# Side-chain swaps in a nanobody against a response regulatory domain

Our target is a response regulatory domain-containing protein from Alphaproteobacteria: MQVLIVESSPEIGRLWQRHLERQGMSVSLVAGQDEALQKLQTTAPDLIVLDLVLGDGSAFAIADYANYRHPDTRVIFTTNSSFFSDGSIFQHVANACAFLPKEVDPEDLTAMVEHYGKAAS

Our starting binder is this nanobody, numbered sequentially rather than by an antibody scheme: DVQLVESGGGLVQAGGSLRLSCAASGFTIIDNQMYWGRQAPGKGREWVSGITPFDGFTAYAKSVKGRFTISRDNAKNTLYLQMNNLKPEDTALYYCARNPPGDVLNIYWGQGTQVTVSS

This is the structural model for those sequences.
Amino acid sequence: MQVLIVESSPEIGRLWQRHLERQGMSVSLVAGQDEALQKLQTTAPDLIVLDLVLGDGSAFAIADYANYRHPDTRVIFTTNSSFFSDGSIFQHVANACAFLPKEVDPEDLTAMVEHYGKAAS
Amino acid sequence: DVQLVESGGGLVQAGGSLRLSCAASGFTIIDNQMYWGRQAPGKGREWVSGITPFDGFTAYAKSVKGRFTISRDNAKNTLYLQMNNLKPEDTALYYCARNPPGDVLNIYWGQGTQVTVSS
Repeated sequence: MQVLIVESSPEIGRLWQRHLERQGMSVSLVAGQDEALQKLQTTAPDLIVLDLVLGDGSAFAIADYANYRHPDTRVIFTTNSSFFSDGSIFQHVANACAFLPKEVDPEDLTAMVEHYGKAAS
Repeated sequence: DVQLVESGGGLVQAGGSLRLSCAASGFTIIDNQMYWGRQAPGKGREWVSGITPFDGFTAYAKSVKGRFTISRDNAKNTLYLQMNNLKPEDTALYYCARNPPGDVLNIYWGQGTQVTVSS
């Protein structure tokens, strides 16, 4: 299983990468939109773990590109817990399969990635 | 019309247990991502637990994993949160929430049920 993590926090991104790799997944970690789009030009991951709040770029631009170029790729969006408090409503994203705050237990994230990554294939 | 009605809150001593219920109407809970969230006094609403459509895969916040269990009864269209080994920091208004598939945070909230944990 190939997974792309798009996460601006290096500590969080590497934590998730370690947990996914322990389960035998092939993981790429990028920090922003430009790197993510470059990776998606050459690779079709089974699943993207995608930070809604990017310091550089737009998560929706990444998701939209992935949906257009790799229609079987699924997306799990992540966000901080304050996003729940704001109650924001975003656009419908056809390839989104789950929403998780970054406070999620990394083992639960790993299991969700495995579950949804298999459904994509 | 979509409704989420939480119940089962109350006052409990630290170390105790409560089971919260969320009765849903106007949609089928098995078809939706369902969440429990909570709001402590003077704080923002935070995610506690979630359950996925159909397969029922569960996830927890680190602070509650091992103590809380989310479940659902699809025949009763009801979501549950079993809370064990309660701590004073679990004191909050607990909310049930719904997110339809494919929507990025199109969340429908219930009105909440109060849980108060005394030391």

Every structure and binding outcome we discuss is a computed prediction, not a measurement.

## Asp55 to Gly

We begin by swapping Asp55 to Gly in the binder's CDR2 loop, and the modelled interaction gets much weaker. Asp55 rests against the target's His115 and hydrogen-bonds to it, whereas the mutant cannot be placed reliably. Glycine has no side chain, so we may have removed a polar anchor. The starting design remains the parent, the best design so far, on which we build.

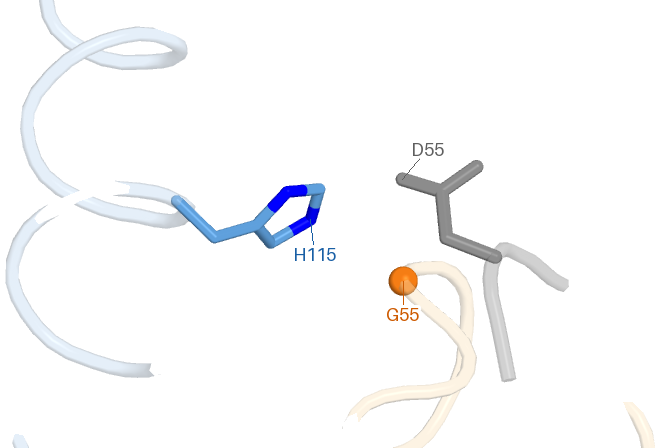
Asp55 to Gly beside target His115, with the old side chain in gray, the new residue in orange and the target in blue. Throughout, dashed lines are the polar contacts of just the one model drawn; the discussion ignores those that don't recur across predictions.

## Thr52 to Phe and Phe57 to Ile

Two CDR2 swaps together, Thr52 to Phe and Phe57 to Ile, make the modelled interaction much stronger. Thr52 touches the target's Met112 and Tyr116; Phe52 keeps Met112 and reaches Ala98 and Leu100 instead. Position 57 also keeps target Met112, trading Ala111 for His115, and the binder's Trp47 picks up target Leu100.

A ring at 52 plausibly fills this hydrophobic patch better, though we cannot divide the credit between the swaps. This mutant becomes the parent.

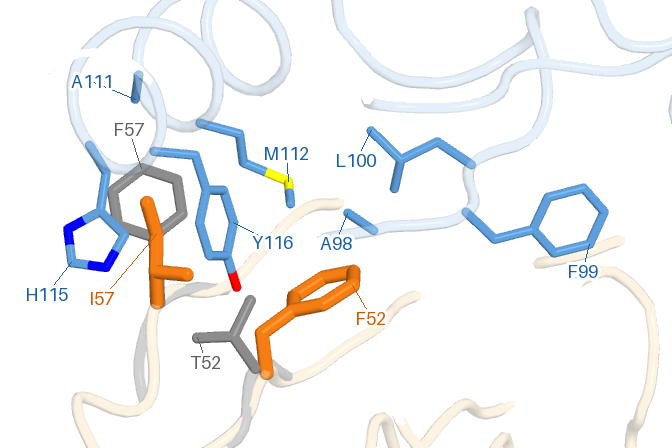
Thr52 to Phe and Phe57 to Ile, with target Ala98, Leu100, Met112 and His115.

## Asp103 to Asn

In CDR3, changing Asp103 to Asn weakens the modelled interaction. The aspartate lies against target Phe90 and hydrogen-bonds to His92, while the asparagine bonds to the backbone of target Val93 and Ala94. Its binder neighbors suffer: Gly102 loses its backbone hydrogen bonds, and Val104 loses target Leu52. Removing the charge seems to reseat the loop, and we keep Asp103.

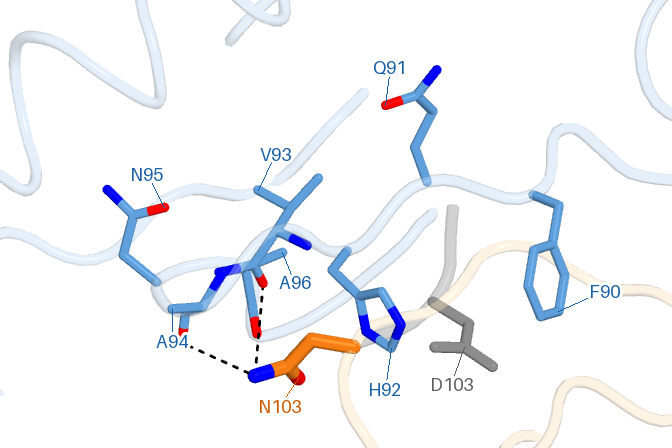
Asp103 to Asn, with target Phe90, His92, Val93 and Ala94.

## Gln33 to His and Leu105 to Gly

Now we pair Gln33 to His in CDR1 with Leu105 to Gly in CDR3, and the modelled interaction is far weaker. In the parent, Gln33 hydrogen-bonds to the backbone of target Phe99, and Leu105 sits among target Leu52, Phe83, Ile89 and Phe99. The mutant has no dependable pose, and by itself cannot tell us which swap is responsible. We set it aside.

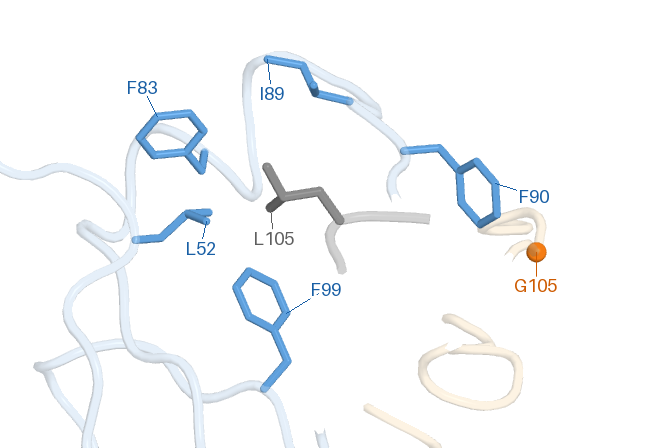
Leu105 to Gly, laid onto the parent's pose, with target Leu52, Phe83, Ile89 and Phe99.

## Asp103 to Arg

Swapping the binder's Asp103 to Arg greatly weakens the modelled interaction. Where the parent engages target Phe90 and His92, we now get no convincing arrangement. Arginine is longer and oppositely charged; taken with the asparagine result, this suggests the site prefers a short acid. Aspartate stays.

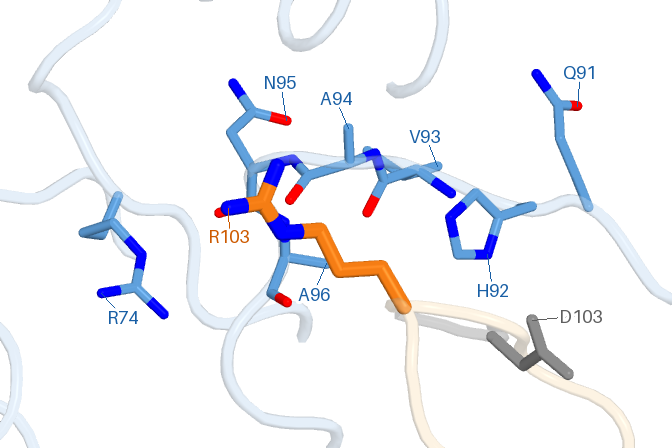
Asp103 to Arg, overlaid on the parent's pose, with target Arg74, His92 and Val93.

## Gln33 to His

With Gln33 to His alone, the modelled interaction again gets much weaker. The parent's glutamine reaches the backbone of target Phe99, but this mutant's placement is uncertain. So this swap suffices for a loss like the double mutant's. Perhaps, in this parent, a rigid ring cannot stand in for a flexible amide. We retain Gln33.

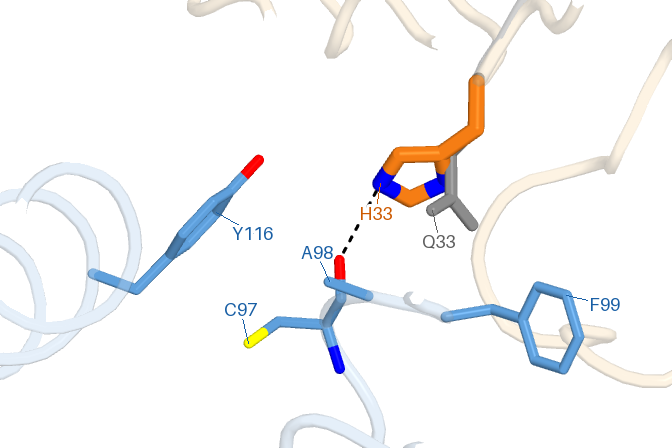
Gln33 to His, with target Cys97, Ala98, Phe99 and Tyr116.

## Asp55 to Leu

Back in CDR2, Asp55 to Leu leaves the modelled interaction far weaker. The parent's hydrogen bond to target His115 gives way to a complex we cannot trust. Leucine supplies bulk, yet fails as glycine does, so aspartate's polarity or charge is probably what counts. The parent stands.

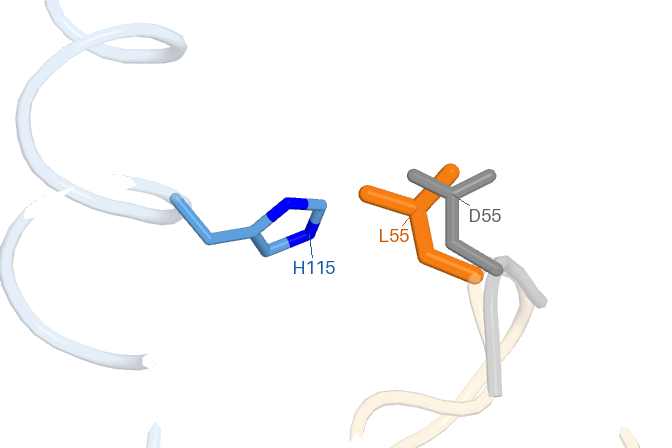
Asp55 to Leu, placed on the parent's pose, beside target His115.

## Ile107 to Phe

The modelled interaction gets weaker when we swap Ile107 to Phe in CDR3. Isoleucine leans on target Phe84, and phenylalanine keeps that contact while adding Phe99. The contacts don't explain the loss, a reminder that touching more of the target need not help. We keep isoleucine.

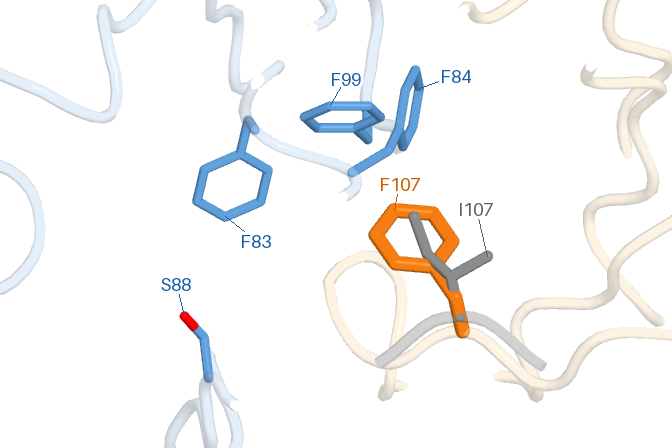
Ile107 to Phe, with target Phe83, Phe84, Ser88 and Phe99.

## Gly102 to Ser and Asn106 to Leu

Combining Gly102 to Ser with Asn106 to Leu, both in CDR3, gives a weaker modelled interaction. Ser102 preserves glycine's backbone hydrogen bonds to target His92 and Val93. Leu106, however, only grazes target Phe90, where Asn106 sits snugly, and binder Trp47 loses target Leu100. Either swap could be responsible, and neither goes forward.

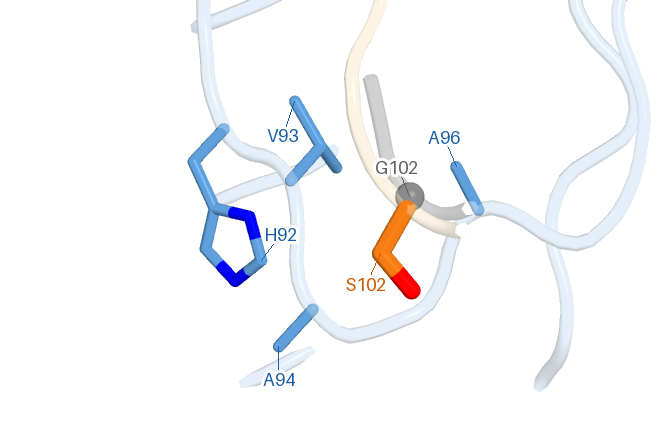
Gly102 to Ser, with target His92, Val93, Ala94 and Ala96.

## Leu105 to Val

Shortening the binder's Leu105 to Val weakens the modelled interaction. Of leucine's packing partners, target Leu52, Phe83, Ile89 and Phe99, valine keeps only Phe99. It adds target Ser88 and backbone hydrogen bonds with Ile89 and Phe90. Meanwhile, binder Asp103 loses target Phe90 and His92, and binder Trp47 loses Leu100. Valine branches close to the backbone and may pull the loop into a less useful shape. We stay with the parent.

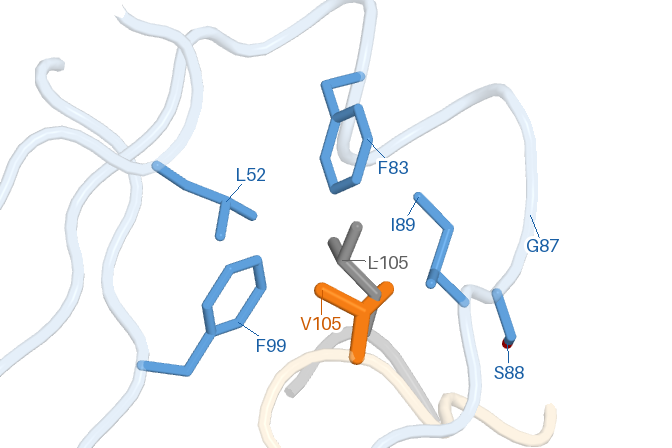
Leu105 to Val, with target Leu52, Phe83, Ser88, Ile89 and Phe99.

## Leu105 to Gly

On its own, Leu105 to Gly makes the modelled interaction stronger. Leucine's hydrophobic packing disappears, and glycine merely brushes target Ile89, Phe90 and Phe99. Elsewhere, binder Ile57 gains target Tyr116.

These contacts hardly account for the gain, though glycine's flexibility might let CDR3 settle with less strain. This mutant becomes the parent, and we see that its earlier pairing with Gln33 to His hid a useful swap.

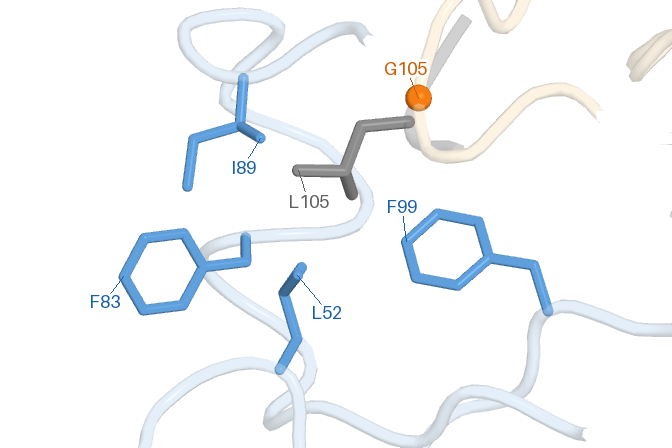
Leu105 to Gly, with target Leu52, Phe83, Ile89 and Phe99.

## Pro53 to Asp

When we swap Pro53 to Asp in CDR2, the modelled interaction strengthens. Proline scarcely reaches target Tyr116, whereas aspartate hydrogen-bonds to both His115 and Tyr116. Binder Ala59 also gains contact with target Asp108. A carboxylate likely suits this stretch of helix because both of those rings can donate hydrogen bonds. We carry Asp53 into the new parent.

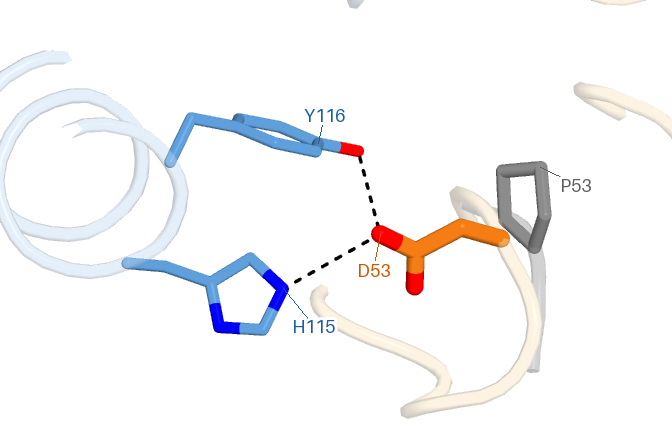
Pro53 to Asp, with target His115 and Tyr116.

## Tyr35 to Arg

A much weaker modelled interaction follows from Tyr35 to Arg in CDR1. Both residues lie against target Phe84 and hydrogen-bond to the Phe99 backbone, so the differences are elsewhere. Binder Val104 gains target Ala96, but binder Phe52, Gly102 and Asp103 lose their links to target Ala98, Val93 and Phe90, respectively. A charge may be costly to bury beside this aromatic surface, and we keep tyrosine.

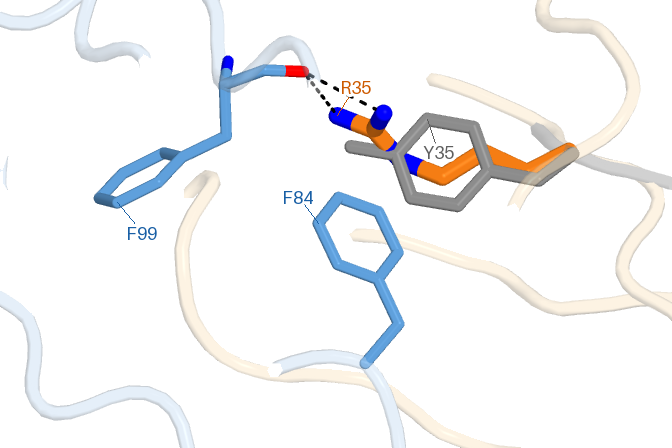
Tyr35 to Arg, with target Phe84 and Phe99.

## Gln33 to His, in the parent carrying Asp53 and Gly105

We return to Gln33 to His, and this time the modelled interaction is about unchanged. Histidine hydrogen-bonds to the target backbone at Cys97 instead of Phe99, while binder Asp53 loses its bond to target His115. The swaps adopted since may let the binder accommodate the ring, so a swap's effect can depend on its parent. With nothing gained, Gln33 stays.

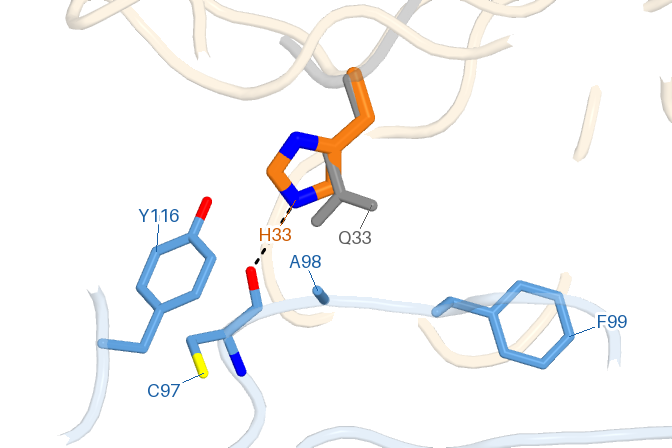
Gln33 to His, near target Cys97, Ala98, Phe99 and Tyr116.

## Gly102 to Ala

Adding a methyl group in CDR3, Gly102 to Ala, weakens the modelled interaction. Glycine's backbone bonds to target His92 and Val93 vanish, leaving alanine in faint contact with Gln91 and Val93. Binder Asp103 also loses target Phe90. This spot may favor glycine's backbone freedom, although serine kept those bonds in an earlier parent, so a side chain need not always break them. We retain glycine.

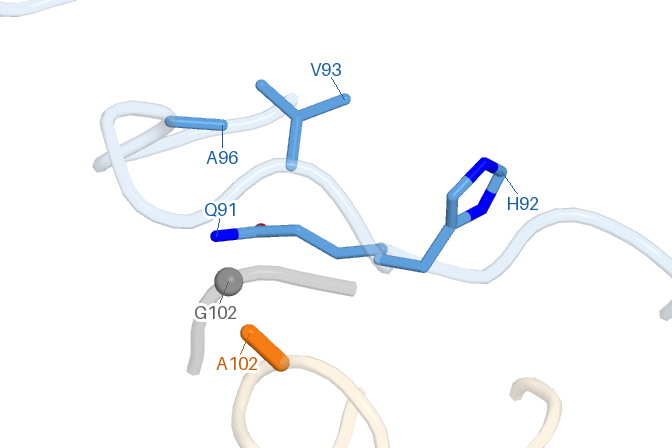
Gly102 to Ala, with target Gln91, His92, Val93 and Ala96.

## Val104 to Thr

With the binder's Val104 changed to Thr, the modelled interaction comes out weaker. Valine nestles among target Leu52, Phe60, Phe77, Val93 and Phe99; of these, threonine keeps just Phe60 and Phe77. It preserves a backbone bond with target Gln91 and adds hydrogen bonds to the Ile89 and Gln91 backbones. The side chains are similar in shape, so the new bonds apparently cannot repay putting a hydroxyl in an oily pocket. Valine stays.

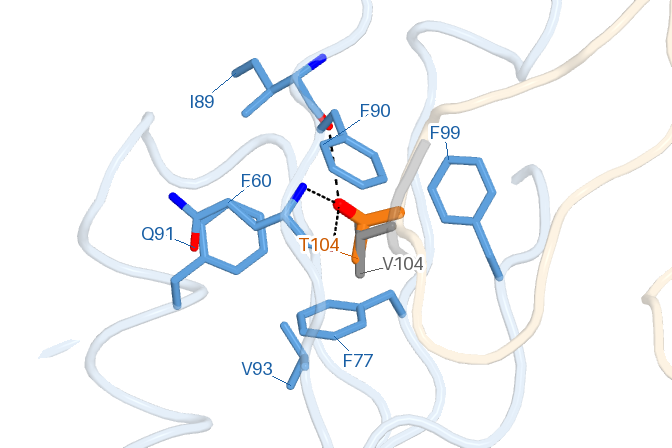
Val104 to Thr, with target Phe60, Phe77, Ile89, Gln91, Val93 and Phe99.

## Ile57 to Glu

Swapping Ile57 to Glu in CDR2 makes the modelled interaction weaker. Isoleucine covers target Met112 and His115, while glutamate touches only His115. Although acids suit nearby binder positions 53 and 55, this one seems to need a nonpolar surface for the methionine. We keep the parent.

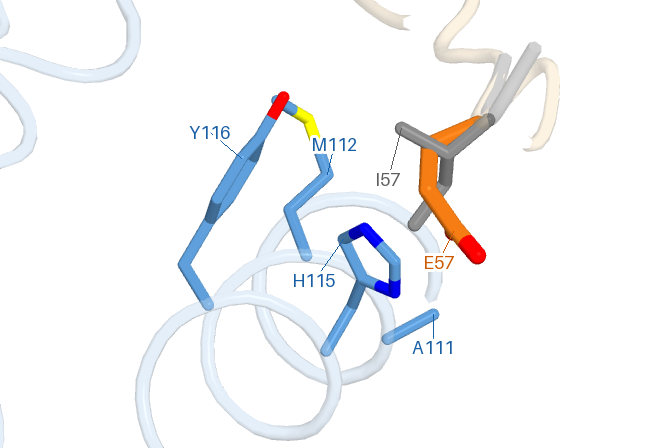
Ile57 to Glu, with target Ala111, Met112, His115 and Tyr116.

## Thr52 to Phe, Pro53 to Asp, Phe57 to Ile and Leu105 to Gly together

Our best design carries these four swaps, and its modelled interaction is much stronger than the starting nanobody's, with a confidently predicted interface.

Here is its sequence: DVQLVESGGGLVQAGGSLRLSCAASGFTIIDNQMYWGRQAPGKGREWVSGIFDFDGITAYAKSVKGRFTISRDNAKNTLYLQMNNLKPEDTALYYCARNPPGDVGNIYWGQGTQVTVSS

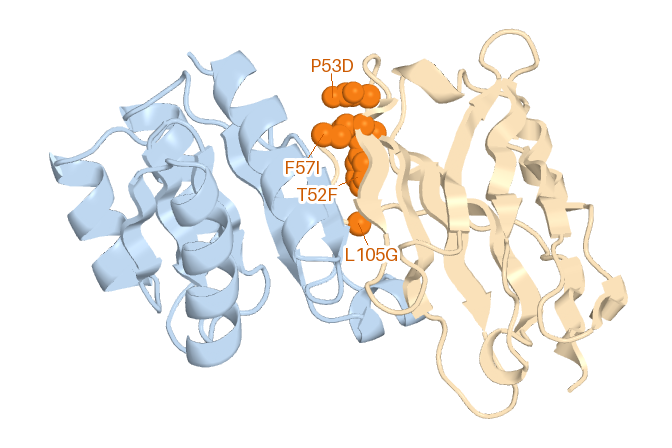
The whole final complex, with the target pale blue, the binder pale orange and the side chains that differ from the start as orange spheres.

So what does this target want from a binder? In CDR2, the predictions favor hydrophobic residues against target Met112, here Phe52 and Ile57 as a pair. They also favor short acids at binder positions 53 and 55, by the target's His115 and Tyr116.

In CDR3, they favor nonpolar Val104 in the pocket lined by target Phe60, Phe77 and Phe99, with Gly102 and Asp103 holding the target loop around His92. Glycine is preferred at binder position 105, and isoleucine over phenylalanine at 107.

In CDR1, Gln33 and Tyr35 offer uncharged hydrogen-bonding groups to the target's Phe99 backbone. The framework adds Trp47 against target Phe84, and Lys65 in salt bridges with target Asp105 and Asp108, though no swap tests these.

The predictions argue against arginine at binder positions 35 or 103, losing the acids at 55 or 103, and polar replacements at 57 or 104. They also disfavor alanine at 102 and valine at 105, while histidine at 33 is at best neutral.